The target is a yeast cell wall synthesis Kre9/Knh1-like N-terminal domain-containing protein from Botryosphaeriaceae.

Target sequence, possibly a single domain (residues unprefixed): MLVTKNFLLATLSAGLAAVARADDGPTANAVRVPGLHDIVPVGSPYEIKWDLTPFQGGTVSLTLLKGPSTNAVPYLSIVNGTENDGSYMWTPPTSIPDSNGDTGYGIMLVIDQNGAYQYTTQFGISNSQ

Starting antibody Fv (heavy chain H: and light chain L:, each numbered sequentially): VH: QVQLQESGPGLVAPSQSLSITCTVSGFSLAKSWINWVRQPPGKGLEWLGMIYSPDLIAYNSALKSRLSISKDNSKSQVFLKMNSLHTDDTARYYCARFSLGGLDYWGQGTTLTVSS VL: DIVLTQSPASLSASVGETVTITCRASGNINGDLAWYQQKQGKSPQLLVYYASNLADGVPSRFSGSGSGTQYSLKINSLQPEDFGSYYCQHSYIIPWTFGGGTKLEIK

This is the structural model for those sequences.
């Protein structure tokens, strides 16, 4: 729930712009894929997808986060400085631990030019080893 | 102009705790990765951890049990705390900004000596 | 943890020479490698990011290359201000690590 949570649902009073405060939470483009409870297999190409608004152009950096939603921490760099075109093909390294279910991982997107960030909901990574 | 500056206690006894402050200016702290790196005298560099937000912190696993990184965006400050100091923790401590694949701006560093 | 092994640990060279410093990673770091220069008593300064991109203000006599586990920093036509220590560093997987350093001295 990313796009509407900073105002009272999808409706806005006329004439007021939403004020994004830099340290109040994620304000960058929403990362749609992987979605909640998706399972991403290691070793195969997987398309990561994000919205092209509110920040257009430039580059993004993607980081794999590991841990539960209350303590997901940076784990592995997916890509740095890729074009902000809404898509990146990622082959997860086979060294990534199996999540043993459909949670335990997230992806953080950073808009390189301004530092705004966003992240996925929780998803799993499958590694049959 | 981007600047980072560390300040710390200088001399601390073993088993005590360290607190070092990194004060930044010339960029938005709230939208930046800030890293802590240390360098023992005459030795190489060791990454300690980094912070973006209170919920996005990474630590060097070898030191994680003793480290805490936090920030206060309203004061433009990042904090490094380390417990249970050993003489091996004697080093020059840096804060540095990570951007686009590199630590592009560094503070001048502050020296910590752990000695009885 | 990824170990970065720099070679050589030290070298001596004359002004005008070309030198190459290598950084070998114990596992793939996917080009997420930076190079830093550190002069005696000073903070490190970024030279190269993403393996091959020069940081702003870095002279073109510096160049980085490599992929996978093998990376190099080349300094053409050494100048007096190039002597000091050089470190590689990866930002691929937590924890981030530095190489052991290379001390470049005037011959």
């Amino acid at each position: 729930m990313l796009v509407t949570k900073n105002f009272l649902l999808a409706t806005l009073s006329a004439g007021l712009a939403a004020v994004a405060r830099a340290d109040d939470g994620p304000t960058a483009n929403a990362v749609r894929v992987p979605g909640l409870h998706d399972i991403v297999p290691v070793g195969s190409p997987y398309e990561i997808k994000w919205d092209l608004t509110p920040f257009q152009g430039g580059t993004v950096s993607l980081t794999l986060l590991k841990g539960p939603s209350t303590n997901a921490v940076p784990y592995l760099s997916i890509v740095n400085g890729t074009e902000n075109d809404g898509s990146y093909m990622w082959t997860p390294p086979t060294s990534i631990p199996d999540s043993n279910g459909d949670t335990g991982y997230g992806i953080m997107l950073v808009i390189d030019q301004n530092g705004a960030y966003q992240y996925t909901t929780q998803f799993g990574i499958s590694n049959s080893q | 102009q981007v600047q980072l500056q560390e300040s710390g206690p200088g001399l601390v006894a073993p088993s005590q705790s360290l607190s070092i402050t990194c004060t930044v200016s010339g960029f938005s702290l709230a939208k930046s990765w800030i890293n802590w790196v240390r360098q023992p005298p005459g030795k190489g560099l060791e990454w300690l951890g980094m912070i973006y937000s209170p919920d996005l912190i990474a630590y060097n696993s070898a030191l994680k049990s003793r480290l805490s990184i936090s920030k206060d965006n309203s004061k433009s400050q990042v904090f490094l705390k380390m417990n249970s100091l050993h003489t091996d923790d004697t080093a020059r401590y840096y804060c540095a900004r990570f951007s686009l694949g590199g630590l592009d701006y560094w503070g001048q560093g502050t020296t910590l000596t752990v000695s009885s | 943890d990824i170990v970065l092994t720099q070679s050589p640990a030290s070298l001596s060279a004359s002004v005008g020479e070309t030198v190459t410093i290598t950084c070998r990673a114990s596992g793939n770091i996917n080009g997420d490698l930076a190079w830093y220069q550190q002069k005696q008593g000073k903070s490190p300064q970024l030279l190269v990011y993403y393996a091959s991109n020069l940081a702003d203000g870095v002279p073109s006599r510096f160049s980085g290359s490599g992929s996978g586990t093998q990376y190099s920093l080349k300094i053409n036509s050494l100048q007096p201000e190039d002597f000091g220590s050089y470190y590689c560093q990866h930002s691929y997987i937590i924890p981030w690590t530095f190489g052991g350093g290379t001390k470049l001295e005037i011959k």

All structures and outcomes here were computed rather than measured, with each change in binding reflecting how a structure prediction model rated the variant's interface.

The first trial, L:I93S, came out far behind the starting design in the prediction. In CDR-L3, the isoleucine had rested against Y75 and L76 on a target strand, and with serine the model could not place the binder reliably. A small polar side chain probably offered too little to this hydrophobic patch.

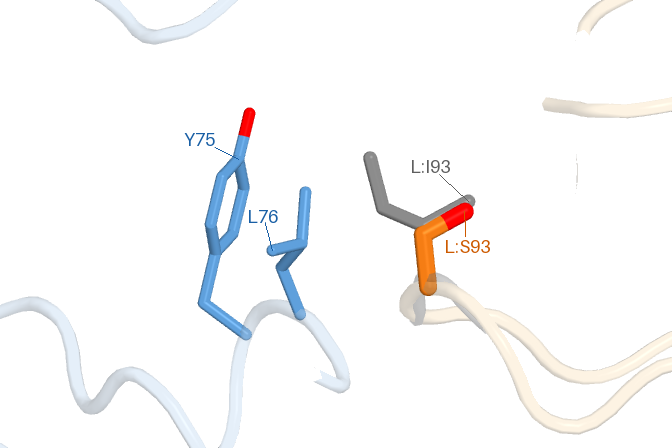
L:I93S laid onto the earlier pose beside Y75 and L76, with the old side chain gray, the new one orange and target residues blue. Each close-up shows one of several predicted models, with close polar atoms joined by dashes; the description keeps to bonds found in a majority of the models.

H:K31R, in CDR-H1, came out ahead in the prediction and became the template. Lysine had lain against N114 and G115, whereas arginine hydrogen-bonded to the N114 backbone and lay along G115 and A116. H:L56 also picked up Y119. The guanidinium group keeps the positive charge while offering more hydrogen-bond donors, which likely suited the exposed backbone where this target loop enters a strand.

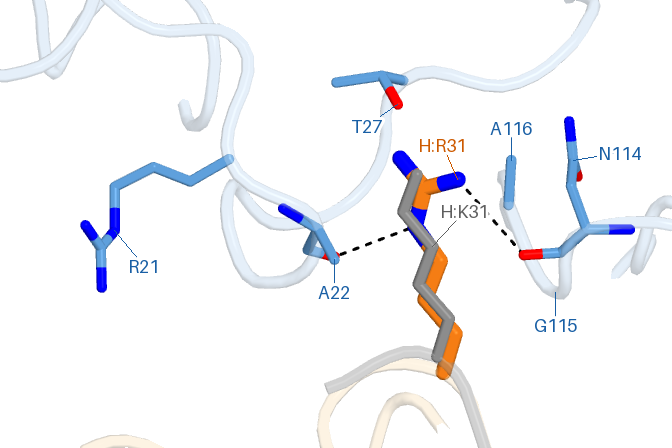
H:K31R with target residues including N114, G115 and A116.

With L:Y50W, the prediction fell behind the template. The CDR-L2 tyrosine had touched N80, and tryptophan kept that contact while extending to G81. The added contact does not explain the setback, though a larger ring without a hydroxyl may be a poorer partner for a polar asparagine.

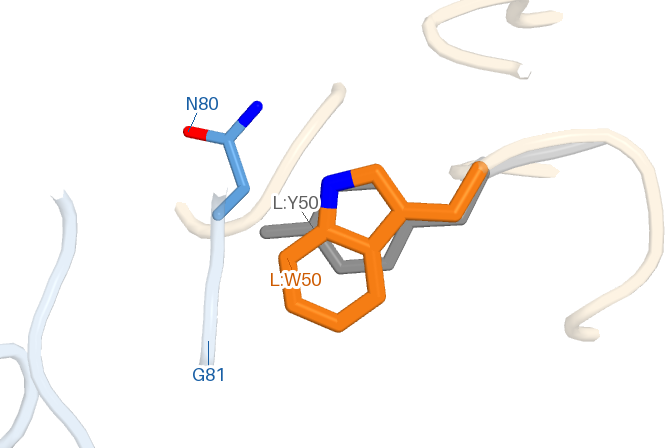
L:Y50W with target N80 and G81.

H:Y52F, in CDR-H2, landed far behind in the prediction. Phenylalanine still met M108 and Y117 but could not make the tyrosine's hydrogen bond to the G115 backbone, and H:W33 lost touch with M108. In this template, removing the hydroxyl apparently loosened the heavy chain's hold with nothing gained in exchange.

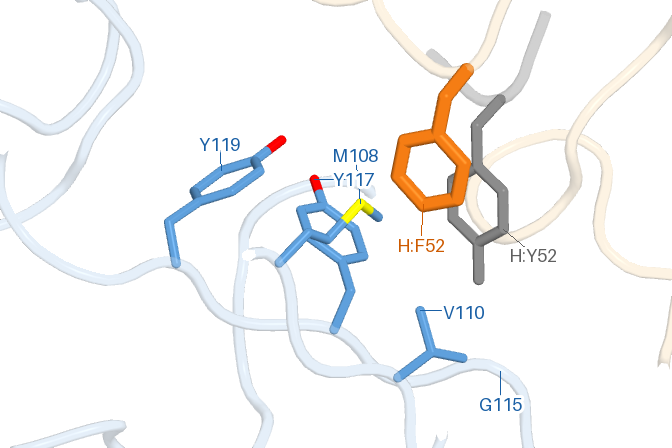
H:Y52F with target residues including M108, G115 and Y117.

The next trial, H:R31F, also put the variant far behind in the prediction. Arginine had supplied the bond to the N114 backbone and the contacts with G115 and A116, while the phenylalanine variant had no dependable docking arrangement. A rigid, uncharged ring cannot donate that bond, a plausible reason for the drop.

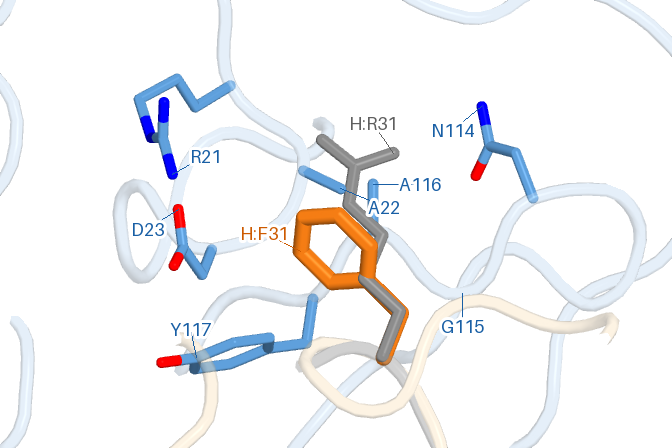
H:R31F laid onto the earlier pose, near target residues including N114, G115 and A116.

H:R31I left the prediction far behind the template as well. The model again failed to settle on a placement, so no new contacts could be trusted in place of arginine's. Taken together, lysine, arginine, phenylalanine and isoleucine suggested that this site preferred a long, flexible, positively charged side chain to a hydrophobic one.

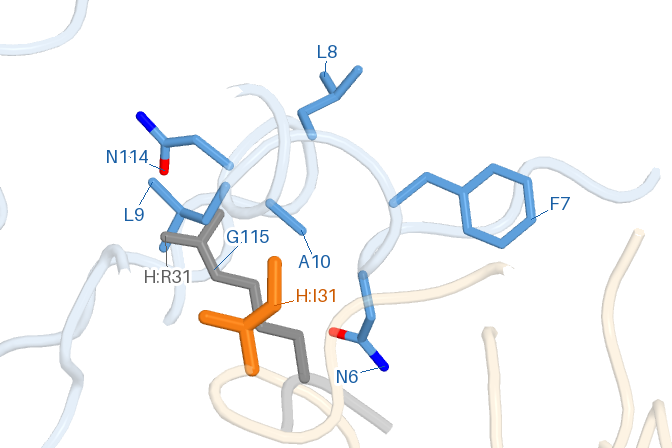
H:R31I with target N114, G115 and the stretch from N6 to A10.

For H:L56M, the prediction was about level, and the template kept leucine. This CDR-H2 residue sat against L65, M108 and Y119, and methionine retained those partners while adding P74. The largely nonpolar surface seemed to accept either side chain, with no evident benefit from the extra reach.

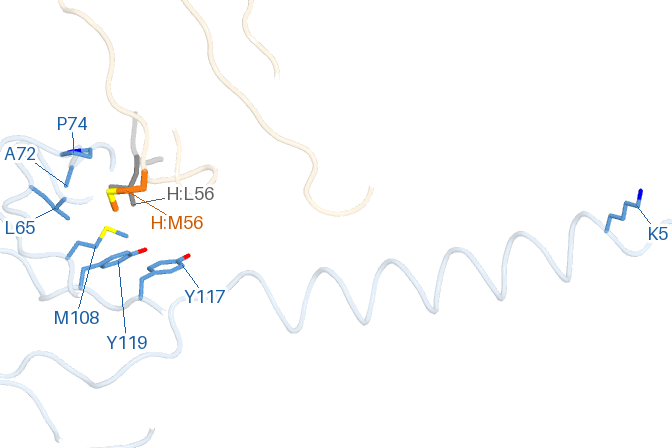
H:L56M with target residues including L65, P74, M108 and Y119.

H:A58P dropped far behind in the prediction. Proline touched P74 just as alanine had, but nearby H:L56 came away from L65. Because proline restricts the backbone and removes its amide hydrogen, it may have distorted this end of CDR-H2 even while preserving its own contact.

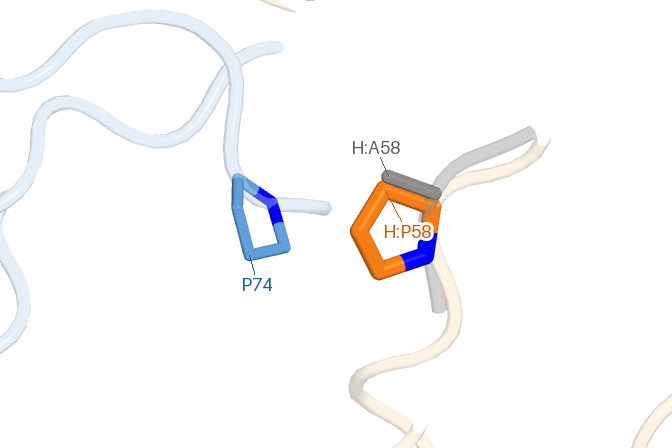
H:A58P with target P74.

L:D32N, in CDR-L1, moved ahead in the prediction and joined H:K31R in the template. Aspartate and asparagine both hydrogen-bonded to S77 and N80, and the contact of L:Y50 with N80 was lost, so the contacts alone do not account for the gain. Possibly a neutral amide, able to both donate and accept hydrogen bonds, was easier to bury against these uncharged partners than a carboxylate.

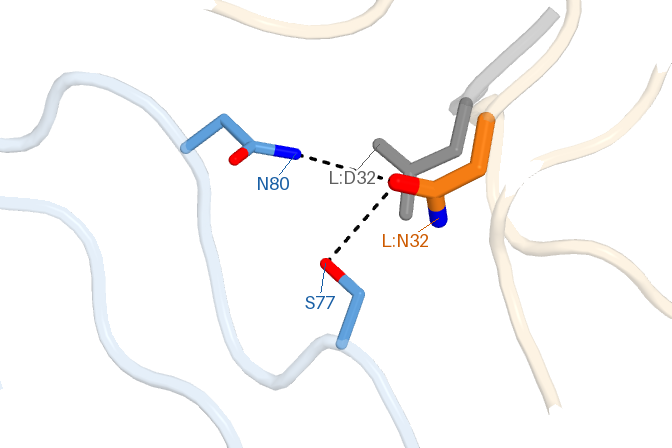
L:D32N with target S77 and N80.

The prediction placed H:G101L behind the template. The CDR-H3 glycine had only grazed N80, and leucine found no consistent partner on the target. Although L:I94 gained P74, H:M50 lost it, and L:N32 gave up its hydrogen bond to S77. Added bulk or reduced loop flexibility may have disturbed the way the two chains met the target.

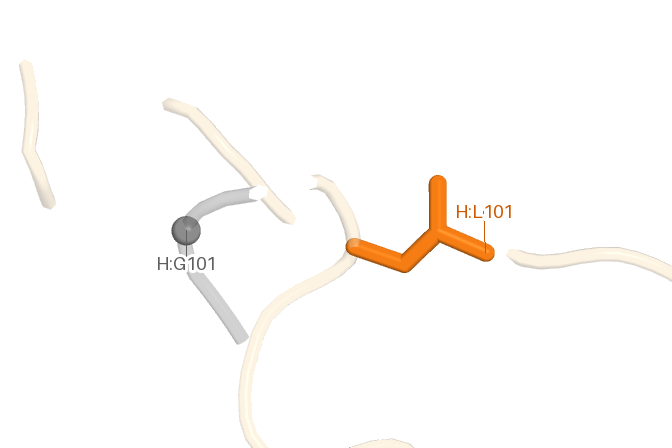
H:G101L with the old binder laid onto the new pose and no target residue near enough to be drawn.

H:W33I, in CDR-H1, trailed the template in the prediction. Tryptophan had spanned P74 and M108, whereas isoleucine made no lasting contact with the target, and H:L56 lost M108 too. Hydrophobic character alone was apparently insufficient, and the breadth and reach of the indole ring probably mattered.

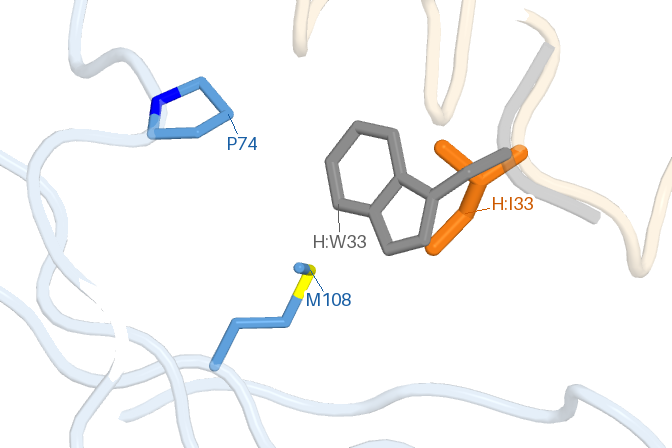
H:W33I with target P74 and M108.

H:Y52F was then tried on the template carrying L:N32, and this time it came out ahead in the prediction and was kept. Phenylalanine held on to M108 and Y117 while giving up V110 and the bond to the G115 backbone. The binder also shifted: H:L56 left M108 and Y119, H:A30 met D24, and H:D55 touched T70 and formed a backbone-to-backbone hydrogen bond with A72.

Those new contacts may have more than repaid the lost hydroxyl. Only L:D32N distinguished this trial from the earlier H:Y52F trial, so the predicted effect depended on the background, though the contacts do not show how the light-chain edit made the difference.

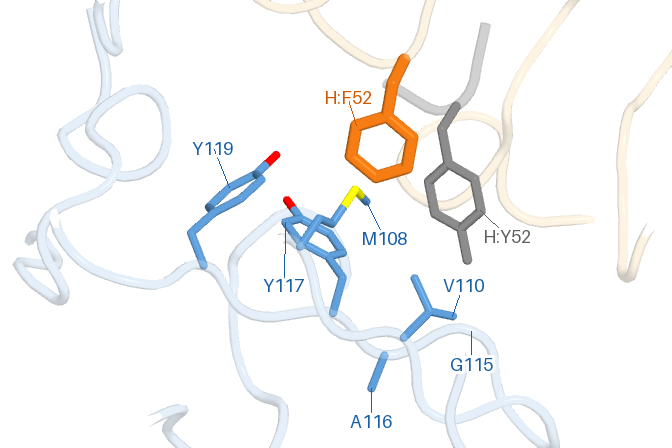
H:Y52F with target residues including M108, V110, G115 and Y117.

H:A30H slipped behind the new template in the prediction. The CDR-H1 alanine had sat against D24 in a target helix, while histidine only brushed A22, D23 and D24. H:L56 regained M108 but lost A72, and H:D55 lost both T70 and its backbone bond to A72. The larger side chain may have nudged the heavy chain out of its new position.

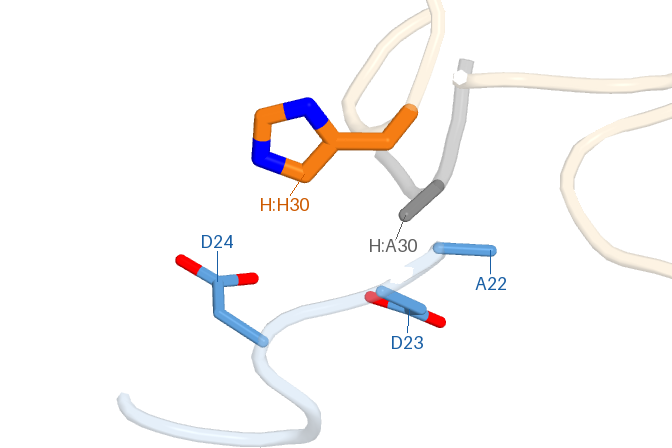
H:A30H with target A22, D23 and D24.

With H:F52S, the variant fell far behind in the prediction. The ring had covered M108 and Y117, and serine kept no regular contact with the target. The binder moved, separating H:M50 from P74 and H:D55 from T70 and A72. Since both tyrosine and phenylalanine had served in templates, the aromatic ring seemed to be the important feature here, and a hydroxyl on a short side chain could not replace it.

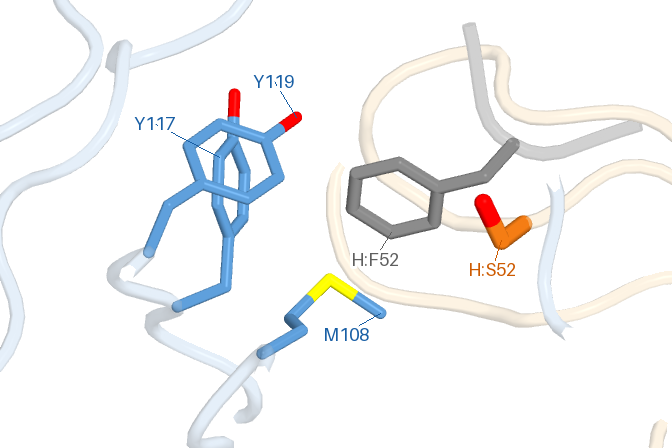
H:F52S with target M108, Y117 and Y119.

L:I94L, in CDR-L3, made little difference to the prediction and was not carried forward. Leucine reproduced the isoleucine's contacts with V73, P74 and Y75, along with the backbone-to-backbone hydrogen bond to Y75, although H:L56 lost P74. That bond does not directly involve the side chain, which may explain why a similarly sized hydrophobic residue did as well.

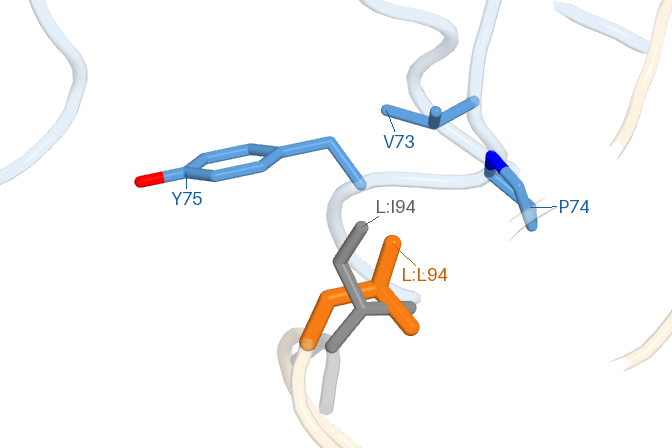
L:I94L with target V73, P74 and Y75.

L:I93V came out roughly even in the prediction, leaving the template unchanged. The shorter valine kept Y75 but no longer reached L76, and H:A30 lost D24. Set beside the serine result, which came from an earlier template, this suggested that nonpolar cover for Y75 mattered more than this residue's reach to L76.

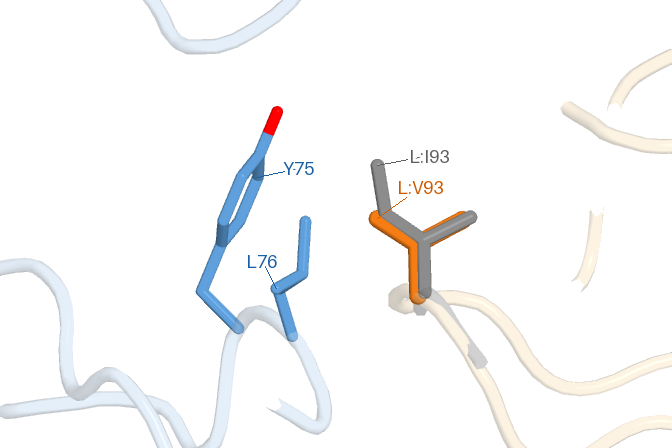
L:I93V with target Y75 and L76.

The best design carried H:K31R, L:D32N and H:Y52F, and it finished far ahead of the start in the prediction, with a confidently modelled interface.

Its sequence: VH: QVQLQESGPGLVAPSQSLSITCTVSGFSLARSWINWVRQPPGKGLEWLGMIFSPDLIAYNSALKSRLSISKDNSKSQVFLKMNSLHTDDTARYYCARFSLGGLDYWGQGTTLTVSS VL: DIVLTQSPASLSASVGETVTITCRASGNINGNLAWYQQKQGKSPQLLVYYASNLADGVPSRFSGSGSGTQYSLKINSLQPEDFGSYYCQHSYIIPWTFGGGTKLEIK

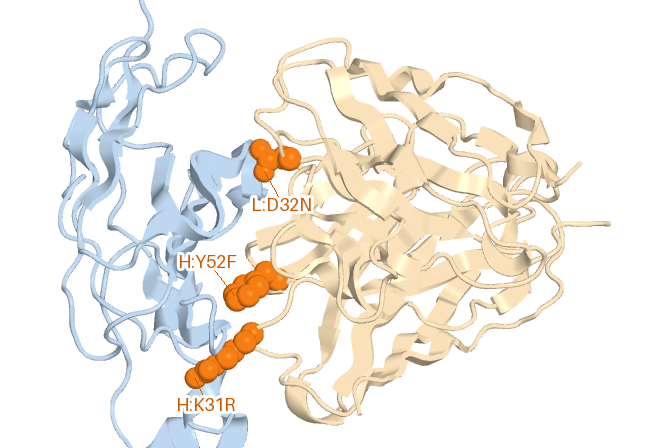
The final complex, with the target pale blue, the binder pale orange and the side chains that differ from the start as orange spheres.

Overall, the predictions favored a binder that followed the target strand from A72 to S77, pairing with its backbone and covering its nonpolar side chains. In the final model, H:D55 and H:I57 made backbone hydrogen bonds to A72, L:I94 to Y75, and L:Y92 to S77. The hydrophobic contacts were best served by tryptophan at H:33 against P74 and an aromatic ring at H:52 against M108 and Y117. Phenylalanine was preferred there only once L:N32 was present, so those edits are best kept together. There was more latitude for leucine or methionine at H:56, isoleucine or valine at L:93, and isoleucine or leucine at L:94.

At the polar sites, the predictions favored arginine at H:31 for the N114 backbone, asparagine at L:32 for S77 and N80, and tyrosine over tryptophan at L:50 beside N80. They went against hydrophobic residues at H:31, serine at H:52 or L:93, a smaller side chain at H:33, proline at H:58, and added bulk at H:30 or H:101, where alanine and glycine remained the better choices.